# Substitutions in a nanobody directed at a Thermicanus WYL domain-containing protein

The target was a WYL domain-containing protein from Thermicanus, possibly a single domain of it.

Target sequence: MRVLLRKALSQQRPIEVIYLDEKGLLTQRVIQVYHFDETHLFGYCFLRREPRTFRLDRILAMTETGKKRSKKIPV

The site lay mainly on target strands, which presented the rings of Tyr34, His35, His40 and Phe42 and a highly charged stretch from Glu50 to Arg55. A helix contributed Arg58. The binder was a nanobody (VHH).

Starting sequence: QVQLQESGGGLVQPGGSLRLSCAASGFTFSILLMRWYRQAPGEEREFVAFIYLKVGLINYADSVKGRFTISRDNGKNTLYLQMNSLKPEDTAVYFCVASDGDDRDSWGQGTQVTVSS

The two are predicted to dock like this:
């Protein structure tokens, strides 16, 4: 997970995740990564179309996307 | 729960300045992300600015860059939006939003900003 997040941040490429929310619902999210640490991911969520925070322990799966996104931070 | 109370809105002339405040109370230690949004009558909600509190990462909507500044106090319970060089198109209700680390939001009730001659 951390290697993939570091790569996504450095390459400015979104990741695709399966996220388990507080209500127990699974959603697929495409996220432009802004920052991560040992517990949280911060980025632009294309599903929500806004900046969001995510618990790393609620990410059930993570994959790279194939293409570099915009150089601007989406808002 | 976290409760948010905005203040500092009002009537101001074009080119003027206002400083909005957002006082947070309750379980404020859980807040990781704070944002300002605005909504003009008949319009959809528009992003204005965010601050990610873990590292102080800040960004703005293009329409306000260079004119608006998001900040917080040292106690970290009050968020500010300094609005300079105000224009009529900045007229809106401004909302403070706090997010915890689990993708959940708390919204304030909003404060009206009116920019008119």
């Amino acid at each position: 997970m951390r290697v993939l997040l570091r790569k996504a941040l450095s390459q400015q490429r979104p990741i695709e995740v399966i996220y388990l929310d507080e209500k127990g619902l699974l959603t697929q999210r495409v996220i432009q990564v802004y920052h991560f640490d040992e517990t949280h991911l911060f980025g632009y969520c294309f599903l929500r179309r806004e900046p969001r925070t995510f618990r790393l322990d609620r990410i059930l799966a993570m994959t790279e996307t194939g293409k570099k996104r915009s150089k601007k931070i989406p808002v | 729960q976290v409760q948010l109370q905005e203040s500092g809105g009002g009537l101001v002339q074009p080119g003027g300045s206002l400083r909005l405040s957002c006082a947070a109370s309750g379980f404020t230690f859980s807040i990781l992300l704070m944002r300002w949004y605005r909504q003009a009558p008949g319009e959809e909600r528009e992003f204005v600015a965010f601050i990610y509190l873990k590292v102080g990462l800040i960004n703005y909507a293009d329409s306000v860059k260079g004119r608006f500044t998001i900040s917080r106090d040292n106690g970290k319970n009050t968020l500010y939006l300094q609005m300079n060089s105000l224009k009529p198109e900045d007229t809106a209700v401004y909302f403070c939003v706090a997010s915890d680390g689990d993708d959940r939001d708390s919204w304030g009730q909003g404060t009206q900003v009116t920019v008119s001659s």

Residues are numbered sequentially along each chain, without an antibody scheme. All structures and effects on binding came from a predictive model, and none was measured. Each round modified the baseline, the best design up to that point.

## Round 1: tyrosine, threonine and tryptophan in place of Leu33, Val55 and Ser99

Binder Leu33 in CDR1 lay against target Phe42, Pro51 and Thr53, while Val55 met target His35 and Ser99 grazed target Arg52. The variant scored far below the baseline. No reliable complex emerged, so the cause could not be located.

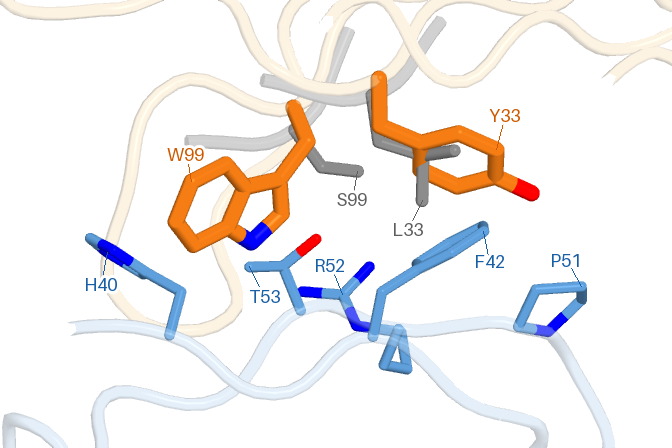
Substitution to Tyr33 and Trp99 near target Phe42, Arg52 and Thr53, with old side chains gray, new ones orange and target residues blue. Each close-up shows one of several predicted models, with close polar atoms joined by dashes; the text goes by what most predictions agree on, which may be fewer bonds.

## Round 2: histidine in place of Leu33

The leucine covering target Phe42, Pro51 and Thr53 was now replaced alone. Predicted binding was essentially unchanged, and leucine was retained. Histidine touched target Phe42 and Arg52 and hydrogen-bonded to Thr53, perhaps offsetting hydrogen bonds lost elsewhere.

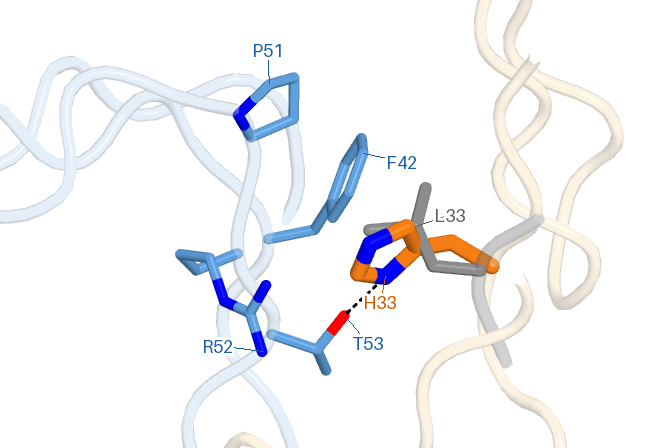
Substitution to His33 near target Phe42, Pro51, Arg52 and Thr53.

## Round 3: arginine, glycine and tyrosine in place of Leu33, Phe50 and Asp102

Binder Leu33 and Phe50 shared target Phe42 and Pro51, and Asp102 in CDR3 formed a salt bridge with target Arg58. The calculation strongly disfavored the combination and found no dependable placement. Losing nonpolar packing, a charge pair or both could have been responsible.

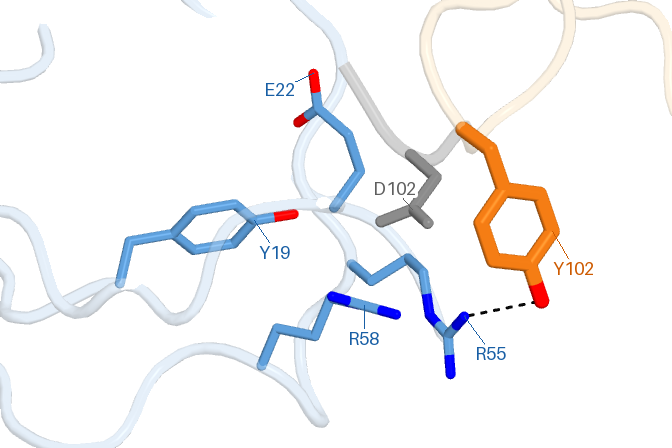
Substitution to Tyr102 near target Glu22, Arg55 and Arg58.

## Round 4: serine and glutamate in place of Phe29 and Asp102

Binder Phe29 had no stable target contact, whereas Asp102 paired with target Arg58 and rested against Arg55, near Glu22. Predicted binding improved, and both substitutions entered the baseline. Glu102 formed salt bridges with both arginines. Its longer reach plausibly helped, although its effect was not separated from that of Ser29, which made no steady contact.

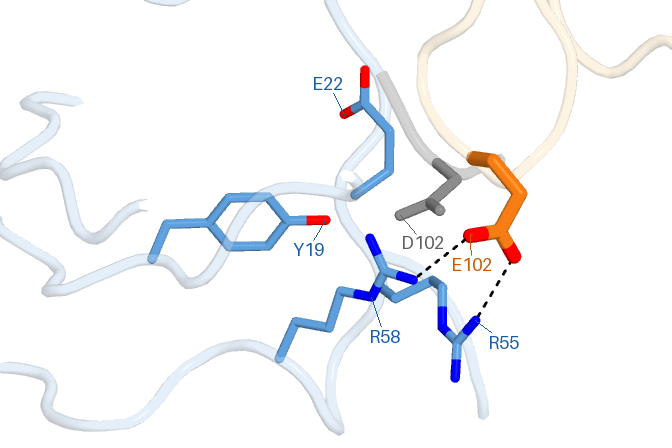
Substitution to Glu102 near target Glu22, Arg55 and Arg58.

## Round 5: asparagine in place of Asp105

Asp105 in CDR3 formed a salt bridge with target Arg52, close to Glu50. The modelled interaction became much weaker. Asparagine held no lasting contact, and binder Asp103 lost its backbone hydrogen bond to target Arg52. Since the size hardly changed, charge was probably what mattered.

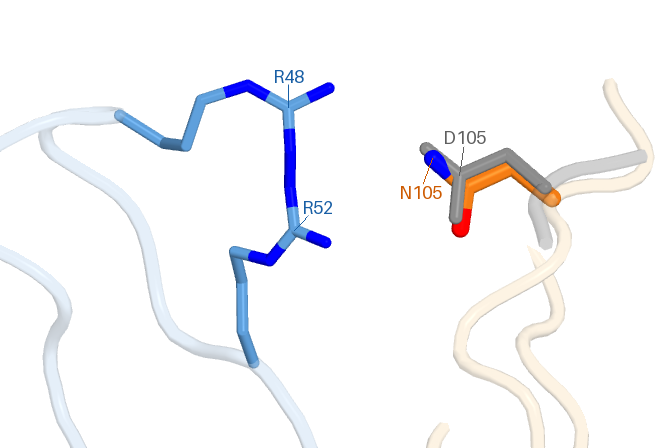
Substitution to Asn105 near target Arg48 and Arg52.

## Round 6: phenylalanine, glycine and glutamate in place of Tyr52, Asp100 and Asp105

Tyr52 in CDR2 contacted target His35, Phe42 and Thr53. The Asp100 backbone bonded to target Thr53, and Asp105 paired with target Arg52. Predicted binding fell sharply. Although two substitutions were conservative, no credible arrangement remained to explain the loss.

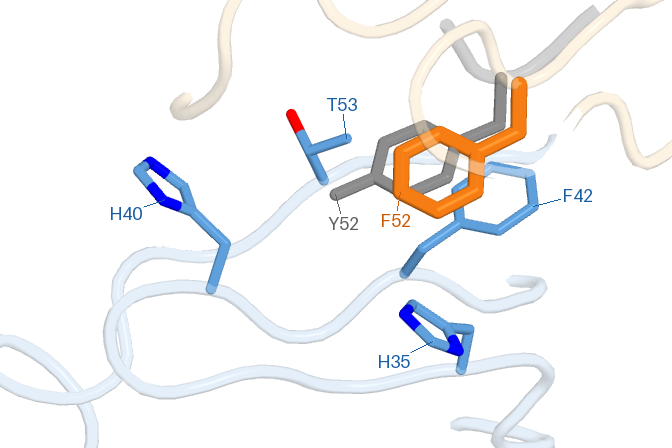
Substitution to Phe52 near target His35, Phe42 and Thr53.

## Round 7: histidine in place of Asn59

Asn59 in CDR2 leaned on target Val75. This variant scored below the baseline. Histidine met target Ile73 instead, and binder Gly101 lost a backbone hydrogen bond to target His40, suggesting a small, unfavorable readjustment of the interface.

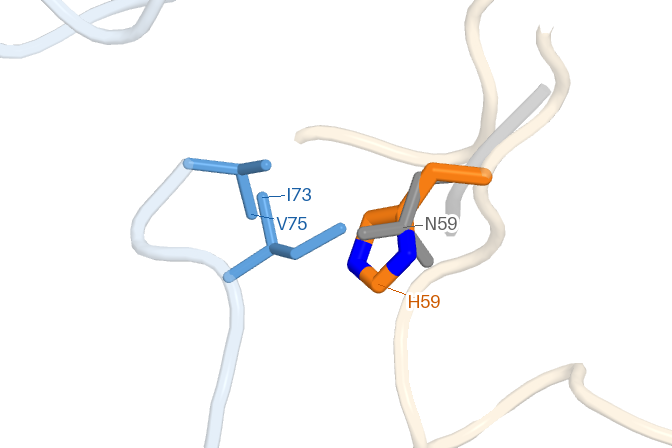
Substitution to His59 near target Ile73 and Val75.

## Round 8: proline in place of Arg35

Binder Arg35 formed a salt bridge with target Glu50, despite lying near Arg52. Proline was heavily disfavored, and the binder could not be placed with confidence. The substitution removed the charge and may also have distorted the backbone.

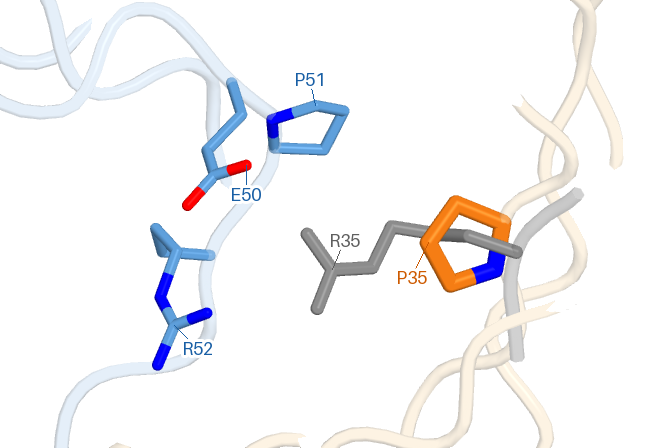
Substitution to Pro35 near target Glu50, Pro51 and Arg52.

## Round 9: phenylalanine, glutamate and serine in place of Leu33, Asp100 and Asp105

The original residues engaged target Phe42, Thr53 and Arg52, respectively. Predicted binding was greatly reduced, with no trustworthy complex. Removing the charge at position 105 may have sufficed, as round 5 suggested, but was not isolated here.

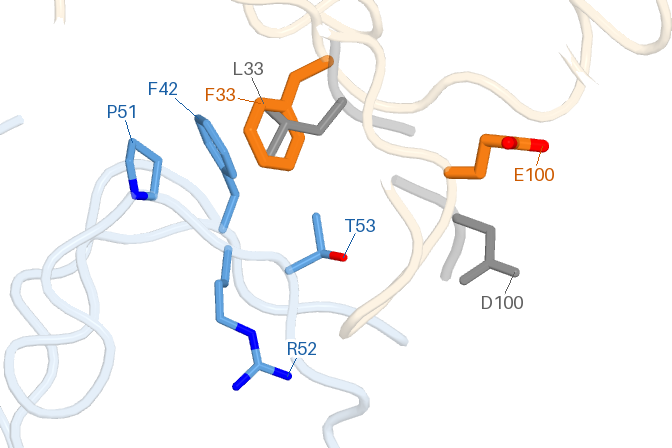
Substitution to Phe33 and Glu100 near target Phe42 and Thr53.

## Round 10: asparagine, arginine and methionine in place of Leu57, Ser99 and Glu102

Binder Leu57 covered target Tyr34 and Phe42, Ser99 brushed target Arg52, and Glu102 bridged target Arg55 and Arg58. The design scored far lower and had no well-defined position. A more positive CDR3 probably suited these arginines poorly, though reduced packing could also have contributed.

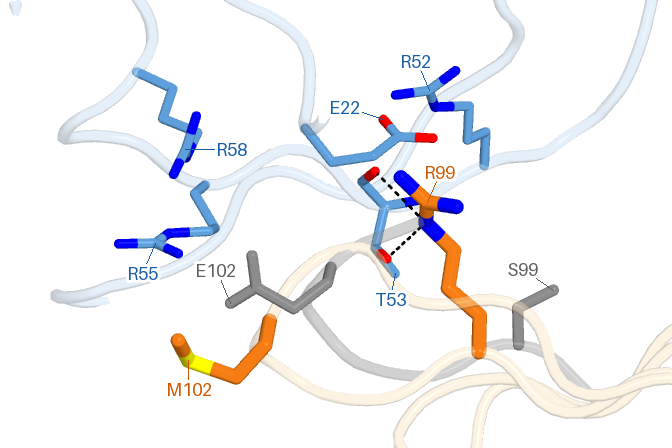
Substitution to Met102 and Arg99 near target Arg52, Arg55 and Arg58.

## Round 11: arginine and threonine in place of Phe50 and Val55

In CDR2, Phe50 sat against target Tyr34, Phe42 and Pro51, and Val55 against target His35. The modelled interaction weakened greatly. Arg50 retained only target Phe42, while Thr55 hydrogen-bonded to target His35. The binder shifted, and its Arg35 and Tyr37 released target Glu50, possibly because an aromatic anchor was missing.

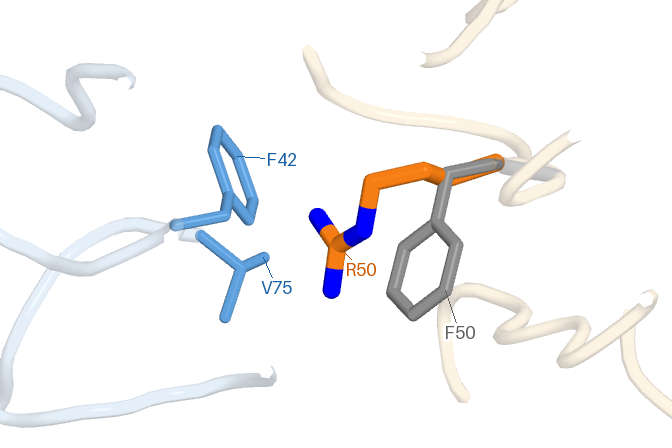
Substitution to Arg50 near target Phe42 and Val75, with the old binder superimposed on the new pose.

## Round 12: tyrosine in place of Gly101

Gly101 in CDR3 hydrogen-bonded through its backbone to target His40. The calculation favored tyrosine, which was carried forward. The backbone bond persisted and the ring added no steady contact. Neighboring contacts were both gained and lost, leaving the improvement without a clear explanation.

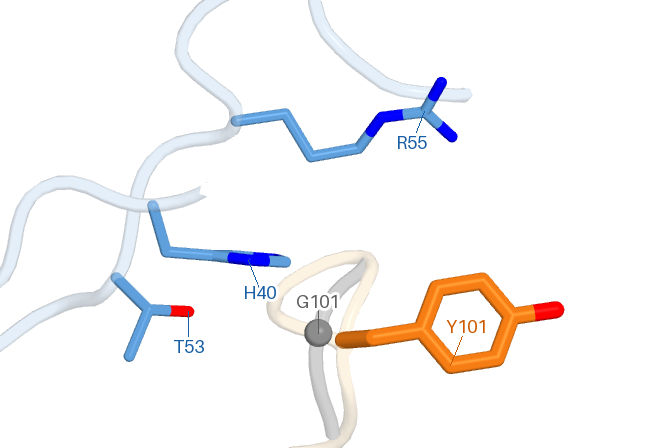
Substitution to Tyr101 near target His40, Thr53 and Arg55.

## Round 13: leucine in place of Asp103

Asp103 in CDR3 made a salt bridge to target Arg52 and hydrogen bonds to Arg52 and Thr53. Leucine scored far below the baseline and yielded no convincing complex. A nonpolar side chain presumably could not sustain this polar network.

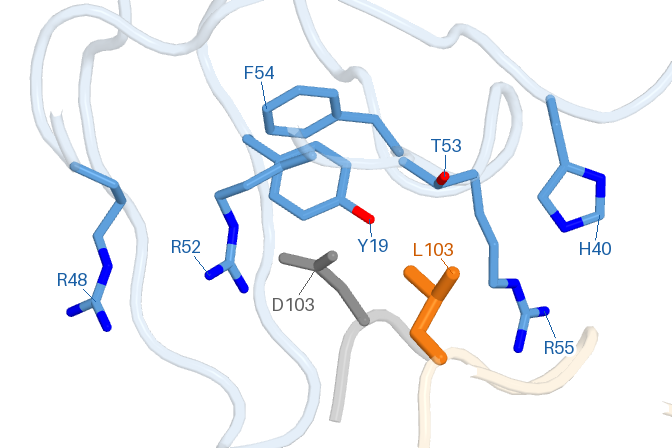
Substitution to Leu103 near target Arg48, Arg52 and Thr53.

## Round 14: tyrosine in place of Lys54

Lys54 in CDR2 paired with target Asp37 and hydrogen-bonded to Thr39 and His40. Predicted binding was reduced. Tyrosine found no stable partner, and binder Leu33, Phe50 and Leu57 lost contact with target Phe42, suggesting that lysine helped seat this face.

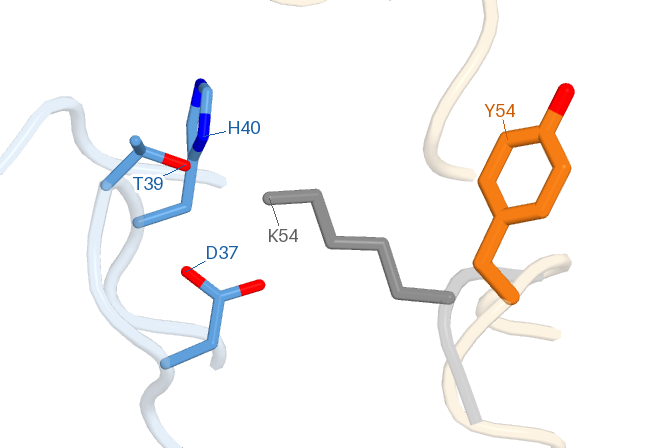
Substitution to Tyr54 near target Asp37, Thr39 and His40.

## Round 15: serine, threonine and glutamate in place of Val55, Ser99 and Tyr101

Binder Val55 touched target His35, Ser99 skimmed target Arg52, and the Tyr101 backbone bonded to target His40. The modelled interaction grew stronger, making this the baseline. All these contacts persisted, and Thr99 also grazed target Thr53. Added negative charge near the target arginines may have helped, but no substitution could be credited individually.

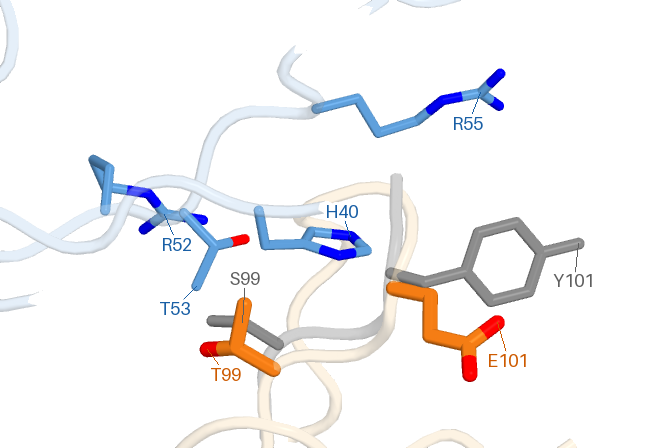
Substitution to Glu101 and Thr99 near target His40, Arg52, Thr53 and Arg55.

## Round 16: serine in place of Leu33

Binder Leu33 now rested on target Phe42. Serine reduced predicted binding severely, leaving the binder's placement uncertain. Given that histidine had been tolerated, insufficient bulk seemed a likelier cause than polarity alone.

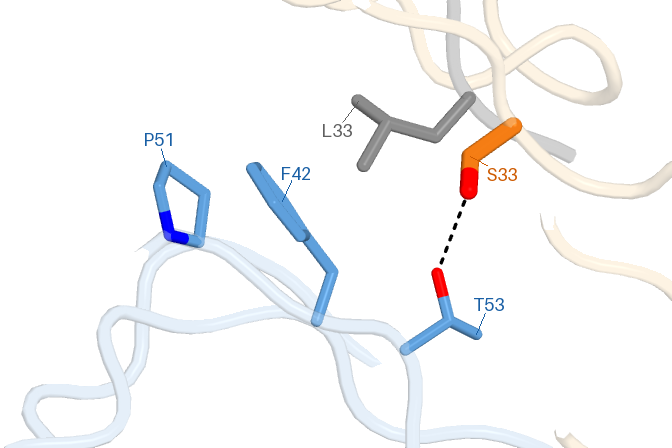
Substitution to Ser33 near target Phe42, Pro51 and Thr53.

## Round 17: glycine in place of Asn59 and Glu101, and asparagine in place of Asp103

Binder Asn59 scarcely reached target Val75, the Glu101 backbone bonded to target His40, and Asp103 held target Arg52 and Thr53. The combination was strongly disfavored. Asn103 kept hydrogen bonds to both partners but lost the salt bridge. That loss, or flexibility from the glycines, could account for the decline.

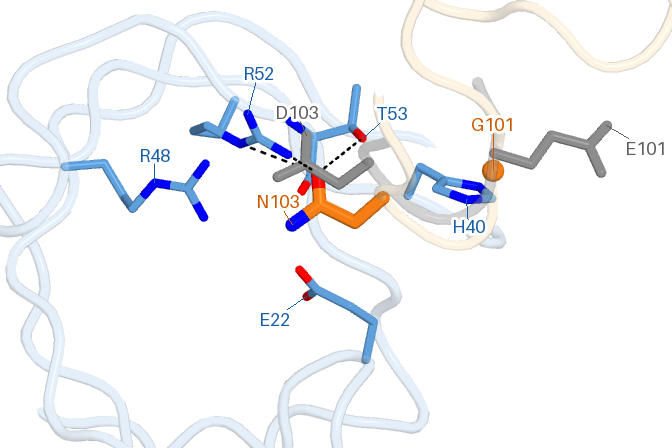
Substitution to Asn103 and Gly101 near target His40, Arg52 and Thr53.

## Round 18: aspartate and alanine in place of Leu33 and Tyr52

Both original residues contacted target Phe42, and Tyr52 also met target His35. The pair scored far below the baseline, without a reliable structure. Stripping nonpolar cover from target Phe42 was a likely cause.

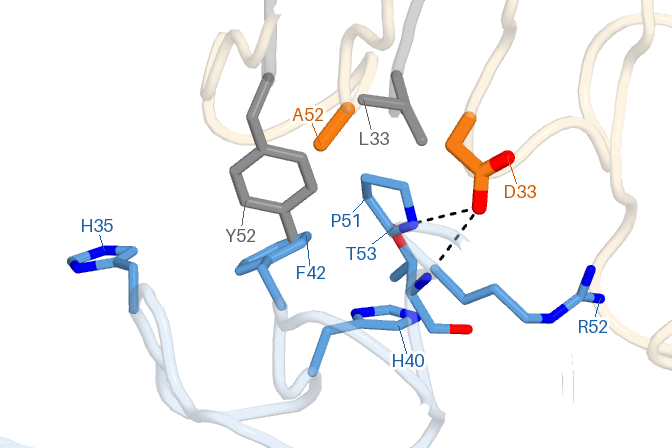
Substitution to Ala52 and Asp33 near target His35, His40 and Phe42.

## Round 19: isoleucine and asparagine in place of Leu33 and Thr99

Binder Leu33 adjoined target Phe42, and Thr99 lightly touched target Arg52 and Thr53. Predicted binding dropped steeply. Ile33 reached all three target residues, but binder Asp103 lost its packing against target Arg52 and its bond to the Thr53 backbone. Either substitution might have disturbed CDR3.

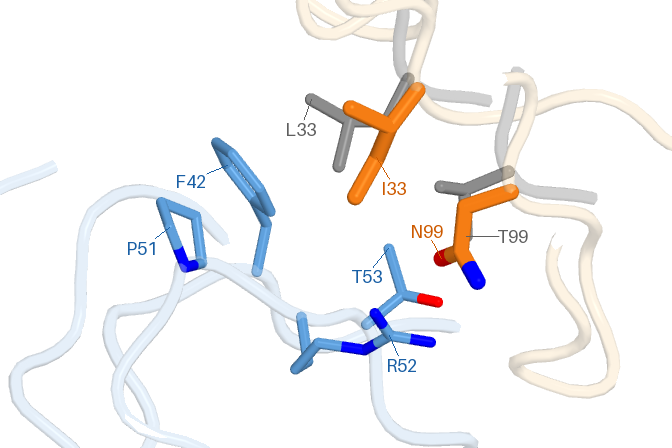
Substitution to Ile33 and Asn99 near target Phe42, Arg52 and Thr53.

## The final design and the preferences of the site

The best design came from round 15 and differed from the start by Ser29, Ser55, Thr99, Glu101 and Glu102. It scored far above the starting nanobody, with a confidently predicted interface.

Final sequence: QVQLQESGGGLVQPGGSLRLSCAASGFTSSILLMRWYRQAPGEEREFVAFIYLKSGLINYADSVKGRFTISRDNGKNTLYLQMNSLKPEDTAVYFCVATDEEDRDSWGQGTQVTVSS

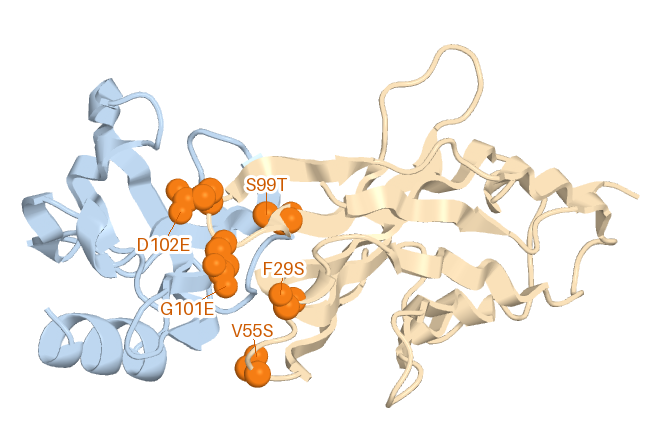
The final complex, with the target pale blue, the binder pale orange and side chains differing from the start as orange spheres.

The predictions favored an acidic CDR3, with Asp103 and Asp105 facing target Arg52 and Glu102 spanning target Arg55 and Arg58. They also favored basic residues opposite the target's acids: binder Arg35 at Glu50 and binder Lys54 at Asp37. Around target Phe42, the preferred designs kept the nonpolar or aromatic binder residues Leu33, Phe50, Tyr52 and Leu57, although the last three were altered only in combinations. Binder position 101, which bonded through its backbone, accepted very different side chains.

The calculations argued against neutralizing the acids at binder positions 103 and 105, replacing Arg35 with proline or Lys54 with tyrosine, placing histidine at position 59, and shrinking the side chains that covered target Phe42.